The target is a DUF222 domain-containing protein.

Target sequence: MDSGPGVLRQLDREWERIGGSARGRVALRRWAESEPAIVGMRSLAEVVERINERGNPKGSDAMLLALVRVAATEDLAARTVLQAMMPSVKNLTVKFCTCGAWCPEETAAVVAAAMWERIRSYPIERRPAKVAANLTLDTRQRVWRTGYKQVHGRLPRSKAA

Starting binder sequence: QELSRKVKFYLGLQGMVSKKEIDNFFKKNPKEAKRLIKKVKKDYPNLSKKQVRTVAFFEIFFS

This is the structural model for those sequences.
């Protein structure tokens, strides 16, 4: 039985179409004109695979930063970062379901949406490194606030941006 | 010992935050951390040290 939440399976299936697409290859070539970290990549799928390879944390960070820079204005770049961050999305979803009494499908949707929104609003100027870690921490905190609101009916007064 | 809905929510998140992360956060908020740890111990004397710290952490985080 496929035990993963449906929204996460849907995102992975969608990526099967996007990751090797001609549209993706055209966009990648255009981004590489101004983003050295992604030069020479043949597809968006390859970029995600390279980001998630162990043993090259500086290279992975540089590729993520490059994509996040484009993601502010291009949905396809944001979608590529989201795919690279899917291990974090899945891990956070499992942890929230394990630690709290949250519906898995609702949790997955909230986590994925929070990650998407943070990718699009990533504060490059203040945080020009450790992109994956910062995205994960910020997403976790946004989900904490969502859960707090569900329990208390309001957001806390002193939330981090 | 009856736990409030808020405290139950915070304890449900205990596995999401490490001891080191809590320690670093309390260093940035030392007066508030001391006050809340004392208050939580008084209000819920049966909670473990780890549970008290978790509740105090989220009280500051959401304050």
């Amino acid at each position: 039985m496929d035990s993963g939440p449906g929204v996460l399976r849907q995102l992975d299936r969608e990526w099967e179409r996007i990751g090797g697409s001609a549209r993706g290859r055209v966009a990648l070539r255009r981004w590489a004109e101004s983003e050295p970290a992604i030069v020479g990549m043949r597809s968006l799928a390859e970029v995600v695979e390279r980001i998630n390879e162990r043993g090259n944390p500086k290279g992975s960070d540089a590729m993520l930063l490059a994509l996040v820079r484009v993601a502010a204005t291009e949905d396809l770049a944001a979608r590529t970062v989201l795919q690279a961050m899917m291990p974090s999305v899945k891990n956070l979803t499992v942890k929230f379901c394990t630690c709290g009494a949250w519906c898995p499908e609702e949790t997955a949707a909230v986590v994925a949406a929070a990650m998407w929104e943070r990718i699009r609003s990533y504060p490059i100027e203040r945080r020009p490194a450790k992109v994956a870690a910062n995205l994960t921490l910020d997403t976790r905190q946004r989900v904490w606030r969502t859960g707090y609101k569900q329990v208390h009916g309001r957001l806390p007064r002193s939330k981090a941006a | 010992q009856e736990l409030s809905r808020k405290v139950k929510f915070y304890l449900g998140l205990q596995g999401m935050v490490s001891k080191k992360e809590i320690d670093n956060f309390f260093k940035k908020n030392p007066k508030e951390a001391k006050r809340l740890i004392k208050k939580v111990k008084k209000d819920y004397p049966n909670l473990s040290k780890k549970q008290v710290r978790t509740v105090a952490f989220f009280e500051i985080f959401f304050s």

All structures and binding outcomes described here are computed predictions rather than measurements.

## Round 1: positions 6, 17 and 58

The binder edits Lys6Arg, Val17Glu and Phe58Asn are together predicted to be strongly deleterious. In the starting design, Lys6 rests against target His152, Val17 grazes target Arg140, and Phe58 packs against target Trp144. The variant has no reliable placement on the target. Losing the aromatic contact with Trp144 may be responsible, but the edits cannot be separated. The starting design remains the current lead.

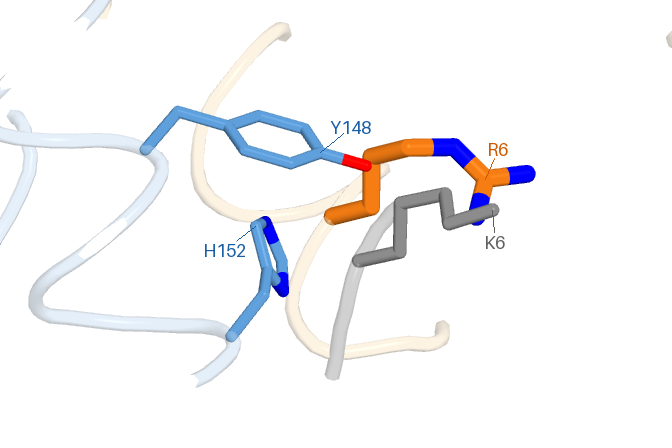
Lys6Arg, with the old side chain in gray, the new one in orange, and target Tyr148 and His152 in blue. These views use one predicted model apiece and draw its polar contacts as dashes; the text goes by what most predictions agree on, which may be fewer bonds.

## Round 2: positions 13, 58 and 62

With Leu13Met, Phe58Val and Phe62Asp, predicted affinity is far lower. All three original side chains meet target Trp144; Leu13 also reaches target Phe96, and Phe62 lies against target Arg145 and Tyr148. No convincing complex forms, possibly because shrinking one phenylalanine and replacing another with a charge disrupts the hydrophobic cover around the tryptophan.

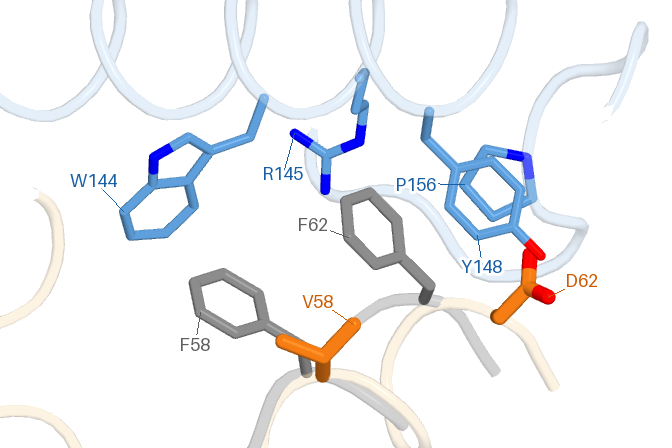
Phe62Asp and Phe58Val beside target Trp144, Arg145 and Tyr148.

## Round 3: positions 4, 5 and 10

The combination of Ser4Thr, Arg5Lys and Tyr10Met comes out ahead in the prediction. Loop position 4 has no persistent target contact before or after. In binder helix 1, Arg5 packs against target Val151 and hydrogen-bonds to its backbone, whereas Lys5 only brushes target Val151 and His152. Met10 likewise touches target Tyr148 more lightly than Tyr10 does. These lighter contacts do not explain the gain. All three edits pass into the current lead.

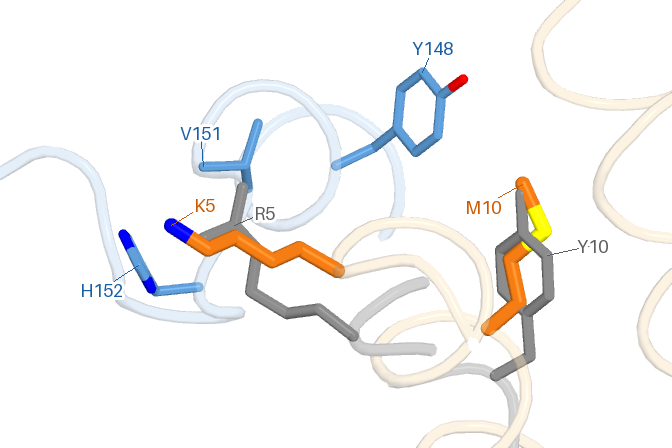
Arg5Lys and Tyr10Met near target Tyr148, Val151 and His152.

## Round 4: position 16

Met16Leu alone falls far behind in the prediction. Met16, in binder helix 1, nestles among target Lys95, Phe96, Cys99, Arg140 and Trp144, and its backbone hydrogen-bonds to Arg140. With leucine, the binder cannot be placed with confidence. Both residues are hydrophobic, so the site probably depends on methionine's slender, flexible shape.

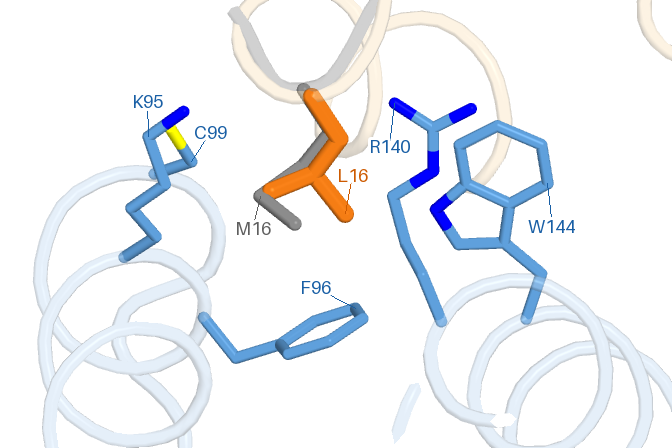
Met16Leu among target Lys95, Phe96, Cys99, Arg140 and Trp144.

## Round 5: positions 15, 16 and 61

Combining Gly15Tyr, Met16Leu and Phe61Lys gives much lower predicted affinity. In the current lead, Gly15 skims target Cys99, while Phe61 in binder helix 4 sits against target Gln141, Trp144 and Arg145. No dependable interface emerges for the variant. Met16Leu has that effect by itself, so little can be inferred about the other two edits.

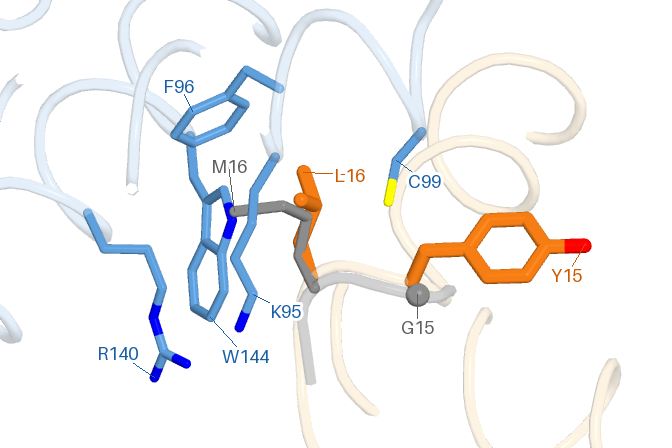
Met16Leu and Gly15Tyr near target Phe96, Cys99, Arg140 and Trp144.

## Round 6: positions 17, 58 and 62

Val17Ala, Phe58Asp and Phe62Ala are predicted to be highly deleterious as a set. In the current lead, the loop residue Val17 joins both phenylalanines against target Trp144. The variant's position on the target is uncertain. Each edit removes nonpolar surface from the same cluster, a plausible shared cause.

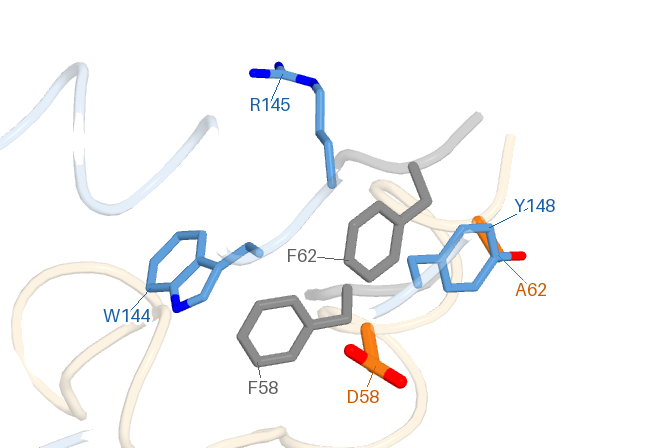
Phe62Ala and Phe58Asp with target Trp144, Arg145 and Tyr148.

## Round 7: position 6

Lys6Arg, now on its own, lowers predicted affinity. Lys6 lies against target Tyr148 in the current lead, and arginine keeps that contact while adding a hydrogen bond to the same residue. The contacts do not account for the loss, and they show that an extra hydrogen bond need not improve a design.

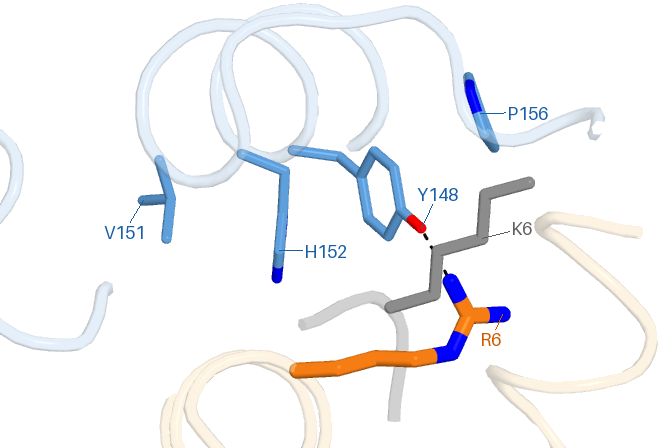
Lys6Arg near target Tyr148, Val151 and His152.

## Round 8: position 58

Phe58Leu comes out far behind in the prediction. Phe58, in binder helix 4, packs only against target Trp144, yet replacing it leaves no trustworthy bound arrangement. Hydrophobicity alone appears insufficient here: the size and flat face of the phenyl ring may be what fits the tryptophan.

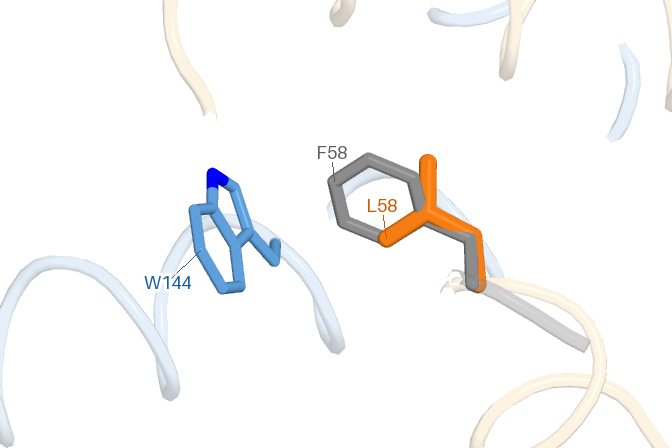
Phe58Leu beside target Trp144.

## Round 9: position 61

Phe61Tyr is predicted to be deleterious. The ring stays on target Trp144 but trades target Gln141 and Arg145 for Lys159. Elsewhere, binder Leu13 gains contact with target Cys99, and binder Phe62 with target Pro156. The added hydroxyl may shift the ring from its preferred seat, at a cost the new contacts do not repay.

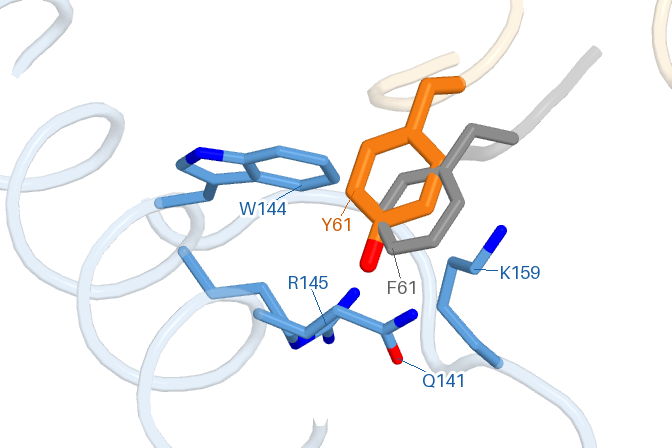
Phe61Tyr with target Gln141, Trp144, Arg145 and Lys159.

## Round 10: positions 5, 6 and 17

Lys5Glu, Lys6His and Val17Ile together lower predicted affinity sharply. Beforehand, Lys5 lightly touches target Val151 and His152, Lys6 meets target Tyr148, and Val17 meets target Trp144. The variant has no reliable pose, so its contacts cannot show whether the altered charge or the bulkier loop residue matters more.

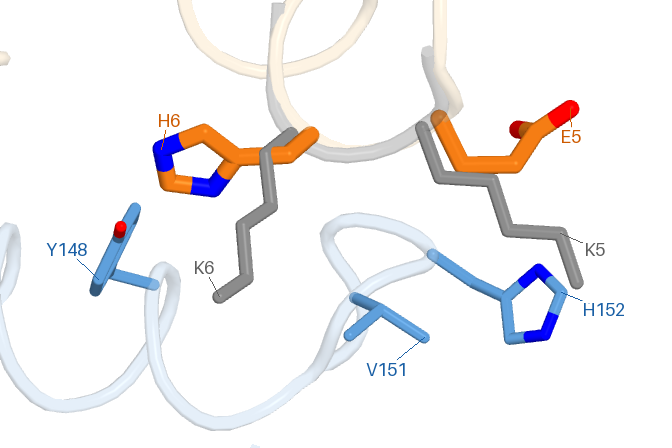
Lys6His and Lys5Glu near target Tyr148, Val151 and His152.

## Round 11: position 6

Lys6Glu is predicted to be strongly beneficial. Glutamate keeps the contact with target Tyr148 and adds both packing and a hydrogen bond with target His152. Other helix 1 residues also gain: binder Lys5 hydrogen-bonds to the backbone of target Val151, binder Phe9 reaches target Ala101, and binder Leu13 reaches target Cys99. A carboxylate can accept a hydrogen bond from histidine, which lysine and arginine side chains cannot, and this may seat the whole helix better. The variant becomes the current lead.

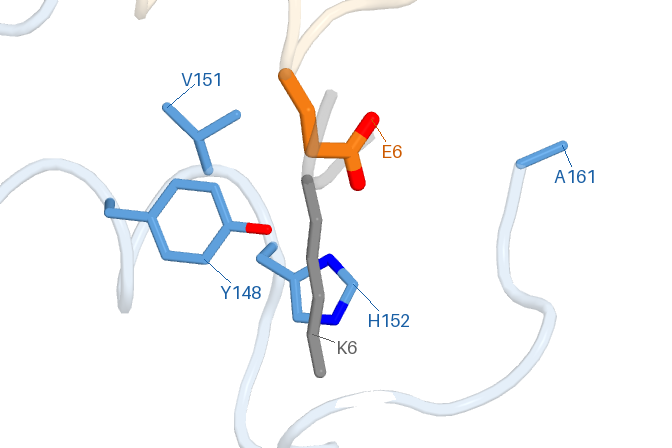
Lys6Glu near target Tyr148, Val151 and His152.

## Round 12: positions 1, 9 and 32

Gln1Asn, Phe9Tyr and Glu32Ala are predicted to be roughly neutral together. Binder positions 1 and 32 make no lasting target contact in either form. Tyr9 preserves the packing of Phe9 against target Ala101, Gly147, Tyr148 and Val151, and adds a hydrogen bond to the backbone of target Trp144. That bond may merely offset the cost of taking the hydroxyl out of water. The edits are not carried forward.

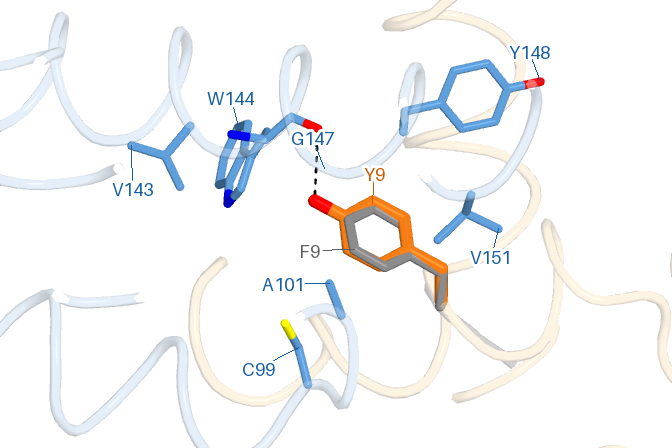
Phe9Tyr among target Ala101, Trp144, Gly147, Tyr148 and Val151.

## Round 13: positions 6, 21 and 61

With Glu6Asn, Glu21Gln and Phe61Glu, the design comes out far behind in the prediction. Asn6 still hydrogen-bonds to target His152, but both it and binder Met10 lose their packing against target Tyr148. In binder helix 2, the salt bridge from Glu21 to target Arg140 gives way to a glancing contact. Glu61 hydrogen-bonds to target Gln141 and Trp144 but loses target Arg145. The new polar bonds seem a poor exchange for the lost packing and charge pairing, though no single edit can be blamed.

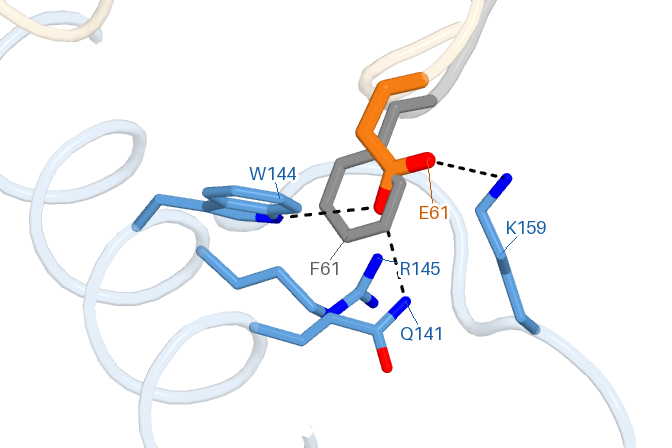
Phe61Glu with target Gln141, Trp144 and Arg145.

## Round 14: position 16

Met16Trp gives far lower predicted affinity. In the current lead, methionine fits among target Lys95, Phe96, Arg140 and Trp144; with tryptophan, no credible complex is predicted. A rigid, bulky ring fares poorly here just as branched leucine does, supporting the inference that this site needs a narrow, flexible chain.

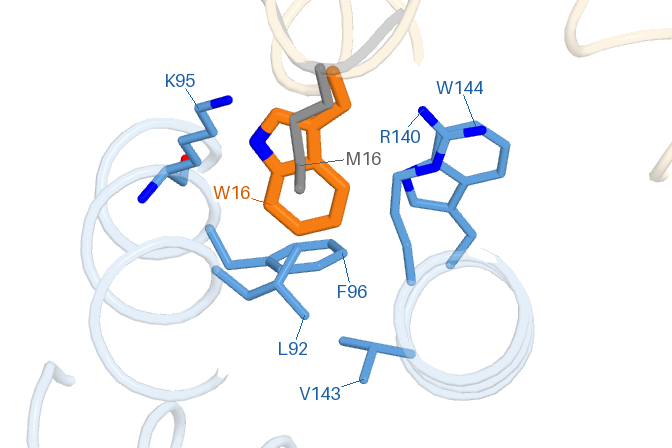
Met16Trp among target Lys95, Phe96, Arg140 and Trp144.

## Round 15: position 58

Phe58Trp is predicted to be severely deleterious. The edit enlarges the ring that meets target Trp144, and the binder's placement becomes unreliable. Taken with Phe58Leu, this suggests a close steric fit that neither a smaller aliphatic group nor a larger aromatic one reproduces.

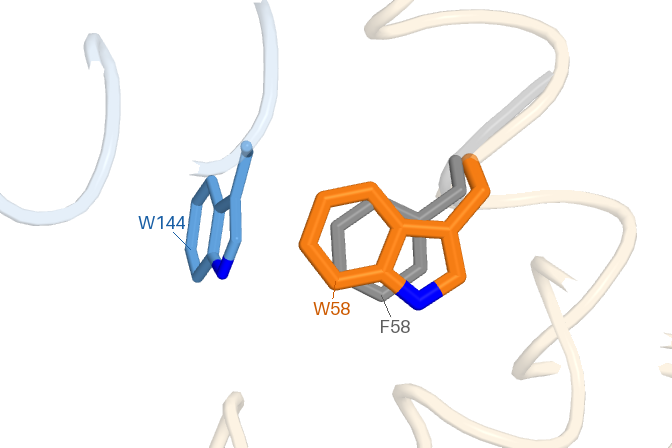
Phe58Trp beside target Trp144.

## Round 16: position 62

After Phe62Trp, predicted affinity drops steeply. Phe62, near the end of binder helix 4, lies across target Trp144, Arg145 and Tyr148, while the variant has no well-defined interface. The larger indole may not fit among these side chains.

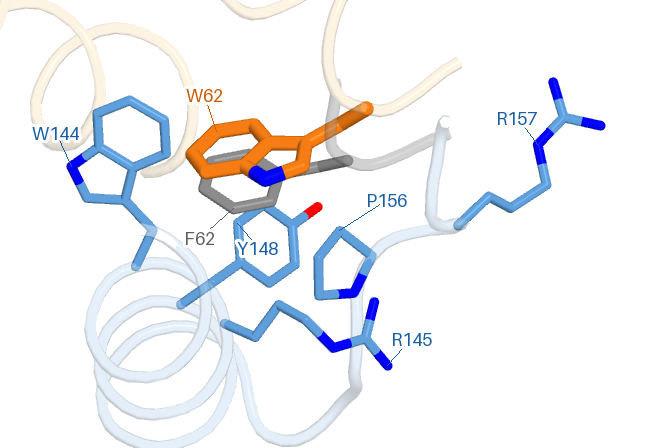
Phe62Trp with target Trp144, Arg145 and Tyr148.

## Round 17: positions 6, 10 and 61

Glu6Asp, Met10Ala and Phe61Leu leave the design far behind in the prediction. Glu6 and Met10 both rest on target Tyr148, with Glu6 also bonded to target His152, and Phe61 covers target Gln141, Trp144 and Arg145. The variant cannot be reliably positioned. Every replacement is smaller, so lost reach is a reasonable guess, though the individual effects are unknown.

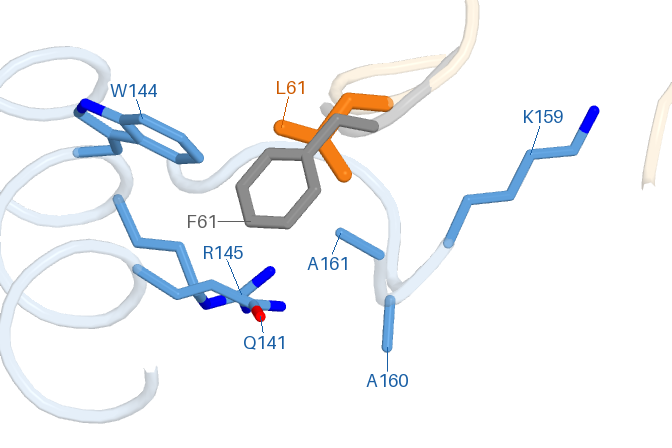
Phe61Leu near target Gln141, Trp144 and Arg145.

## Round 18: positions 9, 16 and 17

Phe9Leu, Met16Trp and Val17Phe are jointly predicted to be very deleterious. They remove the ring that lies against target Ala101, Gly147, Tyr148 and Val151, and add bulk at two positions touching target Trp144. No confident binding mode remains. Met16Trp alone does the same, leaving the other edits' roles unresolved.

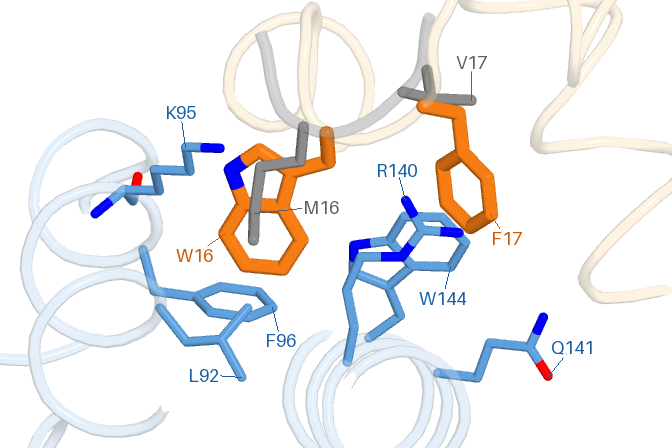
Met16Trp and Val17Phe near target Lys95, Phe96, Arg140 and Trp144.

## Final design

The best design overall comes from round 11. It carries Ser4Thr, Arg5Lys, Lys6Glu and Tyr10Met, has a confidently modelled interface, and is far ahead of the start in predicted affinity.

Final binder sequence: QELTKEVKFMLGLQGMVSKKEIDNFFKKNPKEAKRLIKKVKKDYPNLSKKQVRTVAFFEIFFS

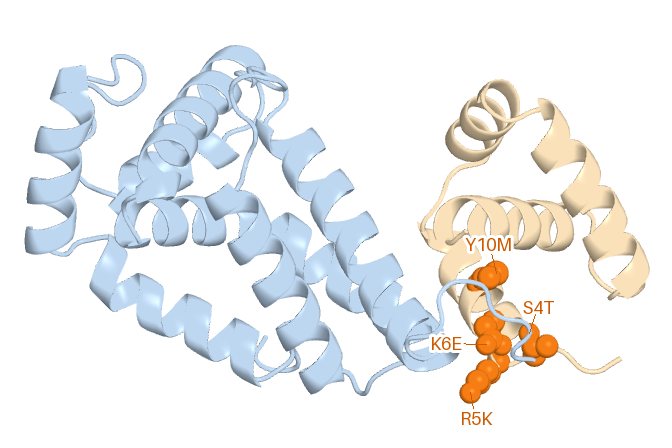
The final complex, with the target in pale blue, the binder in pale orange, and side chains that differ from the start as orange spheres.

## What the target wants from a binder

The predictions favor a hydrophobic cluster around target Trp144, formed by binder Leu13, Met16, Val17, Phe57, Phe58, Phe61 and Phe62. Shape appears critical: methionine at 16 and phenylalanine at 58, 61 and 62 come out ahead of every single replacement tried there.

Around this cluster, the predictions favor glutamate at binder position 6, where it reaches target Tyr148 and His152, over lysine or arginine. Position 9 carries an aromatic ring against target Gly147 and Val151, with tyrosine apparently tolerated. Binder Glu21 pairs with target Arg140, although its contribution is not isolated, and binder Thr4, Lys5 and Met10 are supported only as a group.

The predictions argue against resizing the cluster's side chains, even with seemingly conservative leucine or tryptophan edits. Every combination that puts a charge into the cluster also comes out far behind, and an added hydrogen bond is not in itself a sign of higher predicted affinity.